Designing a nanobody against a bacterial nucleotidyltransferase family protein

Target sequence: MDAYPFDTRKLIELCRQHDVAKLSVFGSMVRGEATDESDIDLIVEFSKRKSLLALVALERQLSQALGRKVDLLTEAAISPYLRDRIMREVHVIYEA

Starting nanobody, numbered sequentially along the chain: QVQLVESGGGLVQAGDSLRLACAASGITVNEYKMGWFRQAPGKEREYIARIGAIRGTTYYADSVKGRYTISRDNAKNTAYLQMNSLKPEDTANYYCAAMDILKSGRSAEKYDYWGQGTQVTVSS

Predicted complex (target, then binder):
């Protein structure tokens, strides 16, 4: 958890500003396989309906704040099979 | 059975542009991290670019930043590498590769599926 190579405080502040209900990390960051060049794989659940433009804006702001490329997904954008695989290993980093 | 088939290589002049395509079957490119590597004679395979699954976040090696663009067309199940301002140093065999969404990194060993390669030759 506290081994993440990015500042979660900046992430939490952005979540509060963008109607985020839950934000989770998955992939190499969770399994301790991340390098300085790894992207940050995140899944977001919003508390309100959000446009694609709003999602892209949040992704850009997270990337800028964390100094690394963020790949931001919603649960609905993922096939049921991939969702099951991803959700088994997610770590929640923000929950409103 | 997964197949990645590269196309679009050839002989071009320095300063030219070229677009490589990677047609996939047996996987959905939208659900994989798709990457491009290259290997010049006598050199190790070099990471070039990657496009992330679903949302398509892109990454580029410093050696090609600003000149190359990775993209994909989900309807055609195809990934692309647009190469602009080509230099003789870009001469190499170019490989398409696919990595599971749960993996990350730039090293070739992370990639699960590979194409056969397509040759790009840039004359001075």
């Amino acid at each position: 958890m506290d081994a993440y190579p990015f500042d979660t405080r900046k992430l939490i502040e952005l979540c509060r500003q963008h109607d985020v209900a839950k934000l989770s990390v998955f992939g190499s960051m969770v399994r301790g396989e991340a390098t300085d060049e790894s992207d940050i794989d995140l899944i977001v659940e919003f508390s309100k309906r959000k446009s694609l433009l709003a999602l892209v804006a949040l992704e850009r702001q997270l990337s800028q704040a964390l100094g690394r490329k963020v790949d931001l997904l919603t649960e609905a954008a993922i096939s049921p099979y991939l969702r099951d695989r991803i959700m088994r290993e997610v770590h929640v980093i923000y929950e409103a | 059975q997964v197949q990645l088939v590269e196309s679009g290589g050839g002989l071009v002049q320095a300063g030219d542009s070229l677009r490589l395509a990677c047609a996939a079957s047996g996987i959905t490119v939208n659900e994989y991290k798709m990457g491009w590597f290259r290997q010049a004679p006598g050199k190790e395979r070099e990471y070039i670019a990657r496009i992330g699954a679903i949302r398509g976040t892109t990454y580029y090696a410093d050696s090609v930043k600003g000149r190359y663009t990775i993209s994909r067309d989900n309807a055609k199940n195809t990934a692309y590498l647009q190469m602009n301002s080509l230099k003789p140093e870009d001469t190499a065999n170019y490989y398409c590769a696919a990595m599971d969404i749960l993996k990350s990194g730039r090293s070739a060993e992370k990639y699960d599926y590979w194409g056969q390669g397509t040759q790009v030759t840039v004359s001075s």

All structures and outcomes here are computational predictions, and none has been tested in the laboratory.

What does the substitution R106N, in CDR3 of the starting nanobody, do to predicted binding?

Result: Predicted affinity rises sharply. The arginine rests against the target's loop residue E37 without forming a salt bridge, and the shorter, neutral asparagine keeps that contact. Elsewhere, binder E31 gains a hydrogen bond to the backbone of target S79, and binder S104 meets target S38. Binder L102 trades a backbone hydrogen bond to target R31 for packing, while binder I54 and R55 lose contacts. These mixed changes do not explain so large a gain. The design becomes the parent sequence.

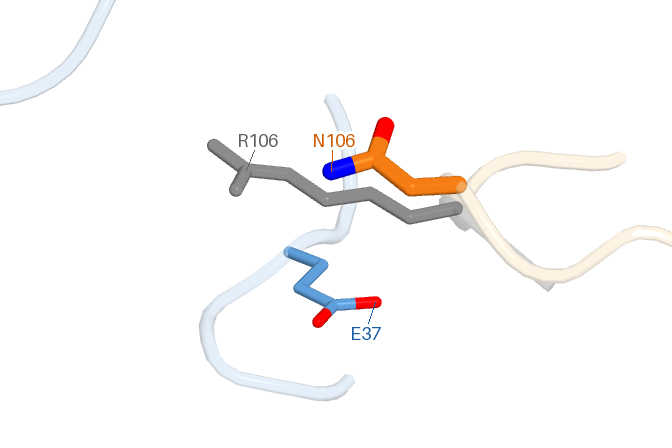
R106N beside target E37, with the old side chain in gray, the new one in orange and target residues in blue. The close-ups each come from a single predicted structure, whose polar contacts are dashed; the description keeps to bonds found in a majority of the models.

What happens when the parent sequence receives K33P in CDR1?

Result: Computed binding drops steeply, and the complex can no longer be modelled with confidence. The lysine forms salt bridges with target D39 and D41. Proline offers this acidic pair no positive charge and also constrains the backbone, and either effect could contribute. K33 stays.

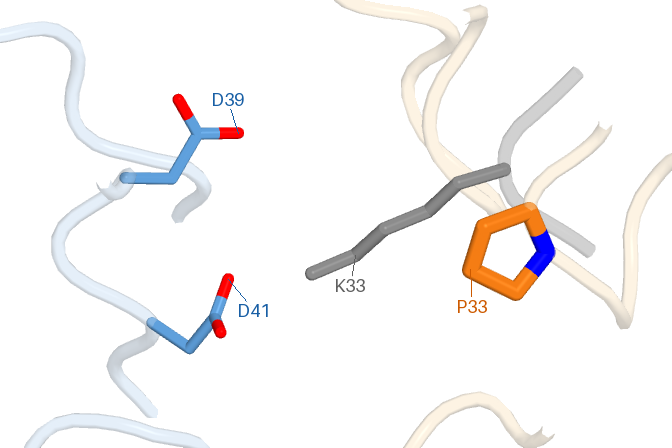
K33P with target D39 and D41.

How does T58Q, in CDR2, compare with the parent sequence?

Result: Predicted affinity is essentially unchanged. Threonine and glutamine both hydrogen-bond to target K69 through the binder's backbone, which probably explains why one side chain can stand in for the other. The parent sequence keeps T58.

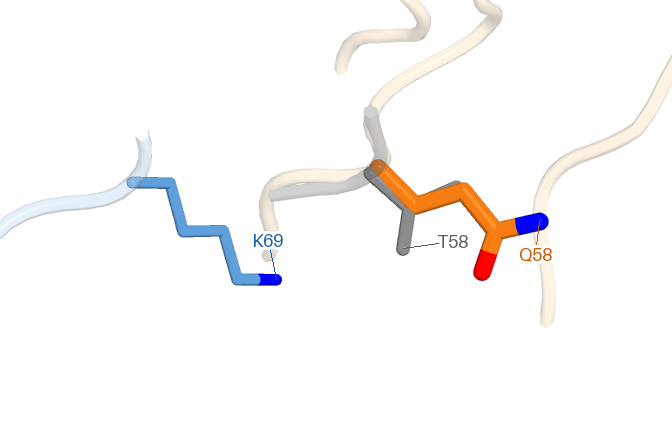
T58Q with target K69.

And what does T58Y do at the same position?

Result: The modelled interaction gets weaker. The backbone hydrogen bond to target K69 disappears, and tyrosine only grazes that residue. Binder T57 also loses its packing against K69, and binder E31 its bond to the backbone of target S79. New hydrogen bonds from binder R55 and T57, to the target's L72 backbone and E59 respectively, do not compensate. A bulky ring may shift this stretch where flexible glutamine does not, and T58 remains.

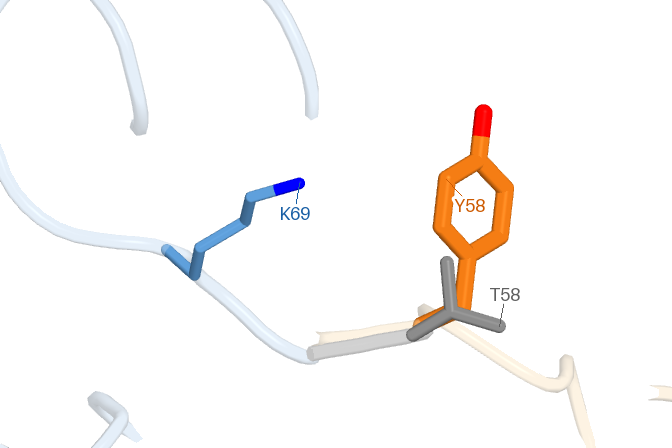
T58Y with target K69.

What is the effect of L102M in CDR3?

Result: Computed binding holds level. Leucine sits against target F26, R31, I86 and E89. Methionine reaches the same residues and adds a hydrogen bond between its backbone and that of target S28, with no evident benefit. Both flexible, nonpolar side chains seem to suit this spot, and L102 is kept.

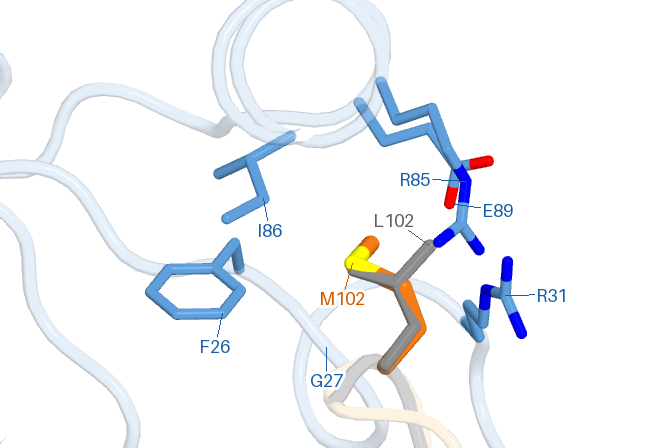
L102M among target F26, G27, R31, R85, I86 and E89.

How does the CDR2 substitution A53G fare?

Result: The predicted effect is strongly negative, with no reliable placement of the nanobody on the target. Alanine makes only a glancing contact with target L73, too little to account for this. Glycine allows many more backbone conformations, so it may loosen the loop that presents binder I54 and R55. Alanine is retained.

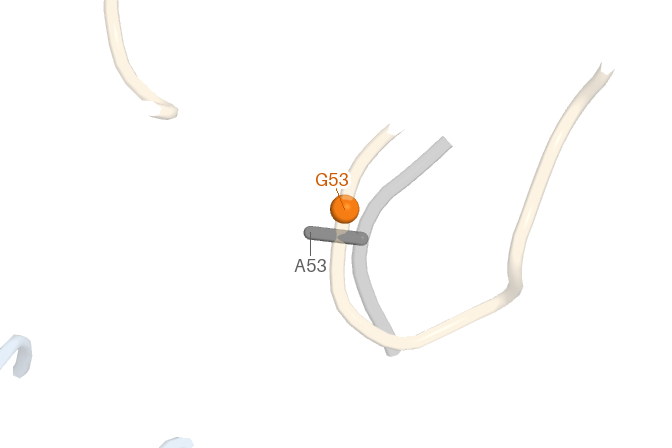
A53G, with no target residue near enough to be drawn.

What follows from replacing the binder's leucine with its isomer, L102I?

Result: Predicted affinity falls. Isoleucine still lies against target E89 and gains a backbone hydrogen bond to target R31, but loses the packing against F26, R31 and I86. Binder I101 picks up target I86, while binder E31 loses its bond to the backbone of target S79. Isoleucine branches next to the backbone, so it probably cannot fill the space as leucine and methionine do. The substitution is dropped.

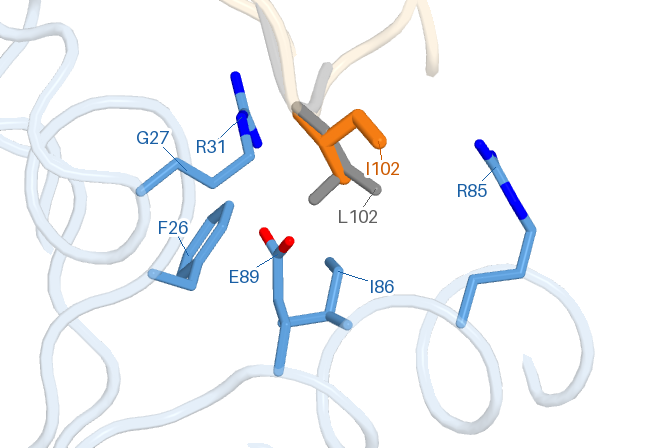
L102I among target F26, G27, R31, R85, I86 and E89.

How does the parent sequence respond to T57Y in CDR2?

Result: The modelled interaction gets much weaker, and no dependable bound arrangement emerges. Threonine nestles against target K69 and hydrogen-bonds to D71 on a target strand. Tyrosine also has a hydroxyl, but at the end of a large ring that probably does not fit here. T57 stays.

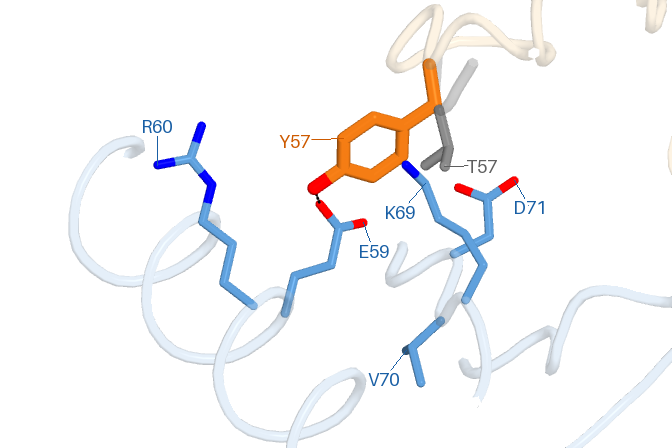
T57Y with target E59, R60, K69, V70 and D71.

What about T57N?

Result: This substitution is predicted to impair binding. Asparagine keeps the hydrogen bond to target D71, packs against it and adds a bond to target E59, and binder Y59 also bonds to D71. However, position 57 no longer packs against target K69, and binder S104 loses its packing against target D39. Threonine's compact shape apparently matters more than extra hydrogen bonds, and it is kept.

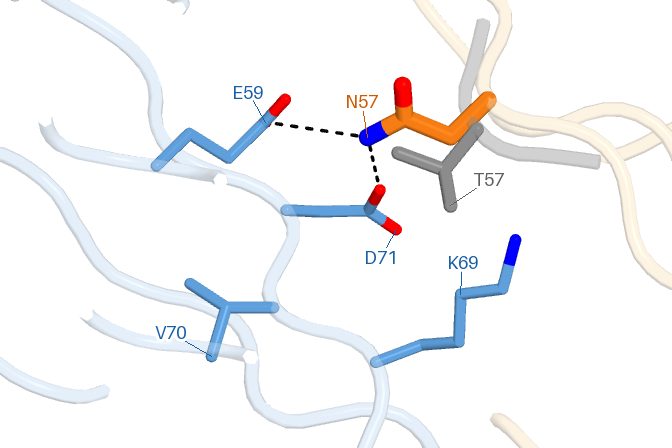
T57N with target E59, K69, V70 and D71.

What does the parent sequence do with A53M in CDR2?

Result: Computed binding goes down. Methionine packs against target F26 and L73, where alanine only brushes L73, but binder E31 loses its hydrogen bond to the backbone of target S79. The added bulk may nudge the nanobody out of position. Together with the glycine design, this suggests a need for a small side chain that still restrains the backbone. A53 remains.

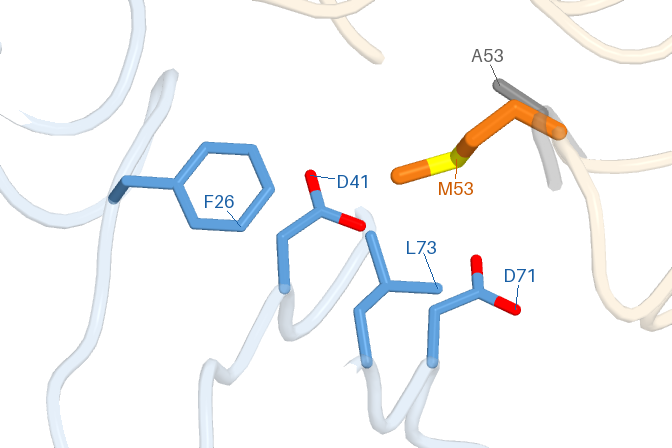
A53M with target F26, D41, D71 and L73.

How does a polar side chain perform in CDR3, as in L102N?

Result: The predicted effect is negative. Asparagine touches target G27 and makes backbone hydrogen bonds to target S28 and R31, but gives up leucine's packing against F26, R31, I86 and E89. Binder I101 takes over contact with F26 and I86, and the bond from binder E31 to the target's S79 backbone is lost. Asparagine is probably too short and polar for this patch, so leucine stays.

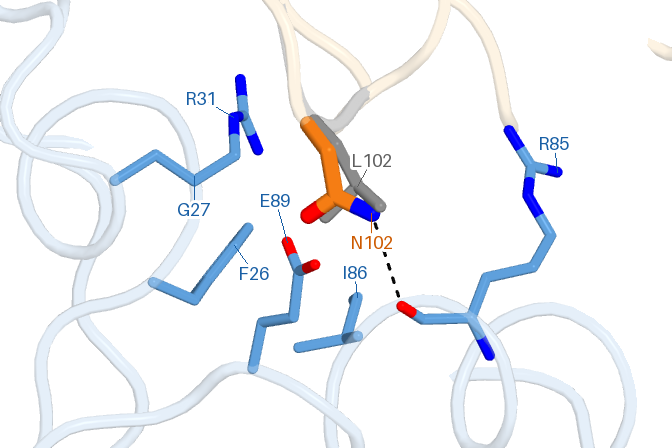
L102N among target F26, G27, R31, R85, I86 and E89.

What is the outcome of D100A, also in CDR3?

Result: Predicted affinity falls a long way, and the binding mode becomes uncertain. The aspartate forms a salt bridge with R85 on a target helix, which alanine cannot do. That charge pair likely helps anchor CDR3, and D100 is retained.

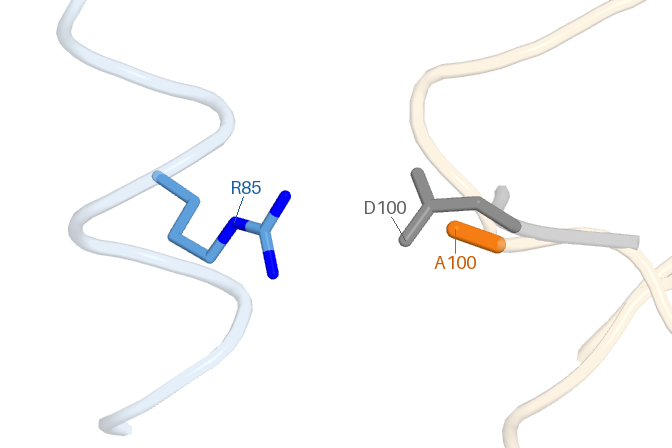
D100A with target R85.

Does N106S change the prediction?

Result: The modelled interaction is about as strong as before. Asparagine leans against target E37, whereas serine hydrogen-bonds to it. Either small, neutral polar residue appears to serve better than the original arginine, though the contacts do not show why. N106 is carried forward.

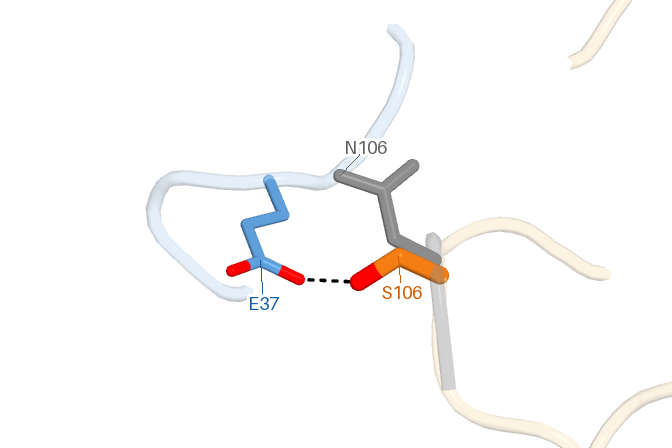
N106S with target E37.

What does the neighbouring substitution S107A do?

Result: Computed binding hardly moves. Neither serine nor alanine keeps a persistent contact with the target, so the hydroxyl seems to add little to the interface. The parent sequence keeps S107.

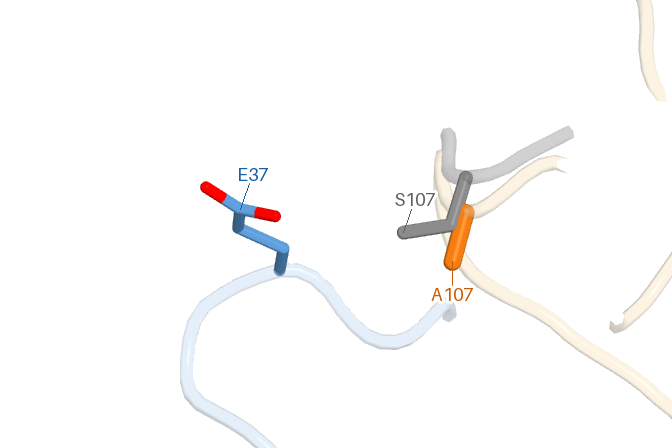
S107A with target E37.

How does G52S, in CDR2, compare with the parent sequence?

Result: Predicted affinity rises. Glycine makes no lasting contact with the target, while serine hydrogen-bonds to target D71, already a partner of binder T57. A small hydroxyl suits this carboxylate, and it probably helps because the bond comes without displacing other contacts. This design, R106N+G52S, becomes the parent sequence.

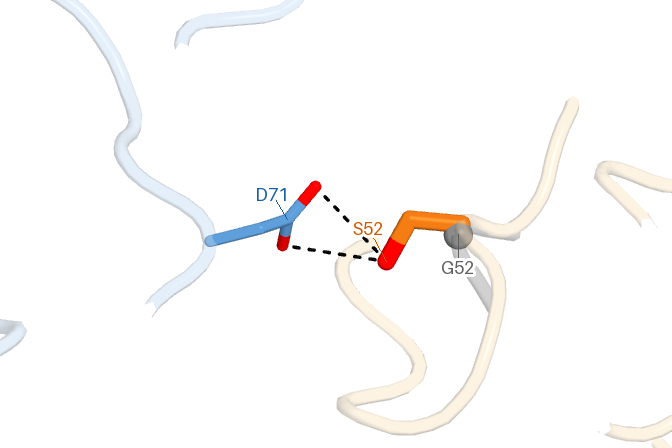
G52S with target D71.

What happens when this parent sequence takes Y59N in CDR2?

Result: The modelled interaction gets weaker. Tyrosine hydrogen-bonds to target D39 and lies against target K69, while the shorter asparagine holds on to neither. Binder K33 also loses its salt bridge to D39, and binder S104 its hydrogen bond and packing there. The tyrosine seems to organize a network around that aspartate, and it stays.

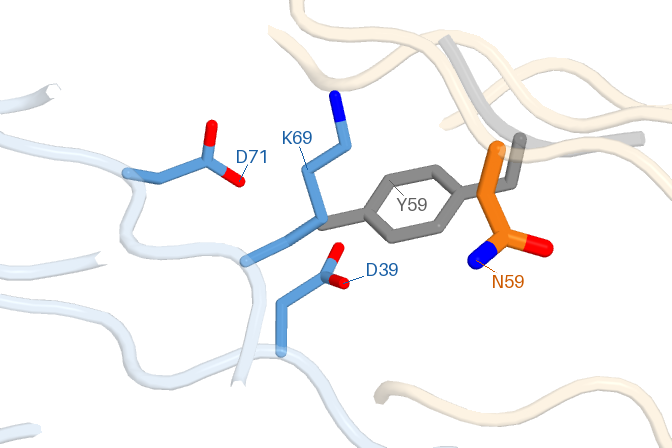
Y59N with target D39, K69 and D71.

What is the effect of adding a methyl group in CDR3 with G105A?

Result: Computed binding goes down. Glycine just skims target E37, and alanine has no sustained target contact, although binder L102 gains packing against target I86. These small changes do not explain the outcome, but the loop may need a backbone shape that glycine adopts more easily. G105 is kept.

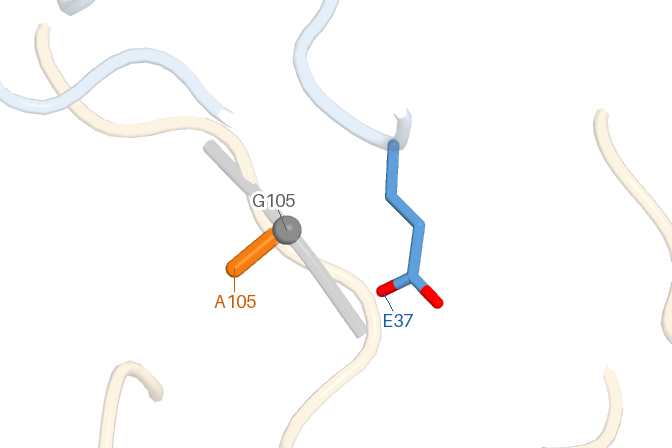
G105A with target E37.

How does the CDR3 substitution K103R fare?

Result: The predicted effect is neutral. Lysine has no regular partner on the target, and arginine comes only into faint contact with target R31 and E33. Binder L102 gains packing against target I86 without a noticeable benefit. Position 103 appears peripheral, and K103 remains.

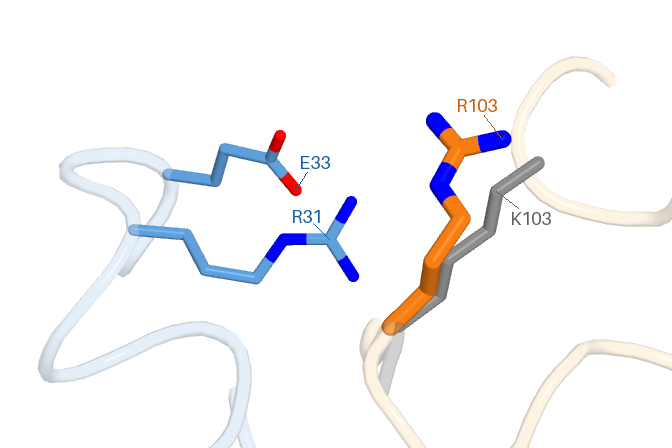
K103R with target R31 and E33.

The best design overall is R106N+G52S. Its predicted affinity is far higher than that of the starting nanobody, and its interface is modelled with moderate confidence.

Final sequence: QVQLVESGGGLVQAGDSLRLACAASGITVNEYKMGWFRQAPGKEREYIARISAIRGTTYYADSVKGRYTISRDNAKNTAYLQMNSLKPEDTANYYCAAMDILKSGNSAEKYDYWGQGTQVTVSS

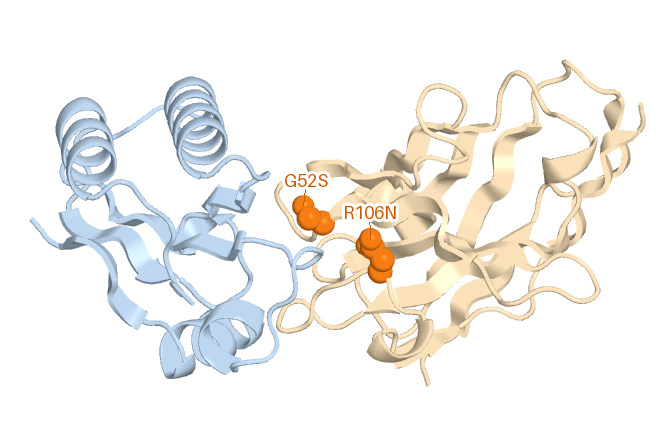
The whole final complex, with the target in pale blue, the nanobody in pale orange and the side chains that differ from the start as orange spheres.

For this target, the predictions favor a binder that answers its aspartates with positive charges and hydroxyls. Binder K33 pairs with target D39 and D41, and binder Y59 and S104 add hydrogen bonds to D39. Target D71 suits compact hydroxyl side chains, S52 and T57 on the binder. In CDR3, the predictions favor an acidic residue at 100 facing target R85, leucine or methionine at 102 against target F26 and R31, and asparagine or serine at 106 beside target E37.

Other contacts appear in the final model but are not tested by substitution. Binder R50 and R55 form salt bridges with target D39 and E59 respectively, and binder E31 hydrogen-bonds to target S79. Binder I54 covers target L73 and I78, and binder I101 covers target L82.

The predictions favor keeping the binder's A53 and G105 despite their minimal contacts, and they tolerate glutamine at 58, arginine at 103 and alanine at 107. They argue against proline at 33, alanine at 100, arginine at 106, tyrosine at 57 or 58, asparagine at 57, 59 or 102, and isoleucine at 102. Above all, they favor adding a contact only where the existing ones can stay in place.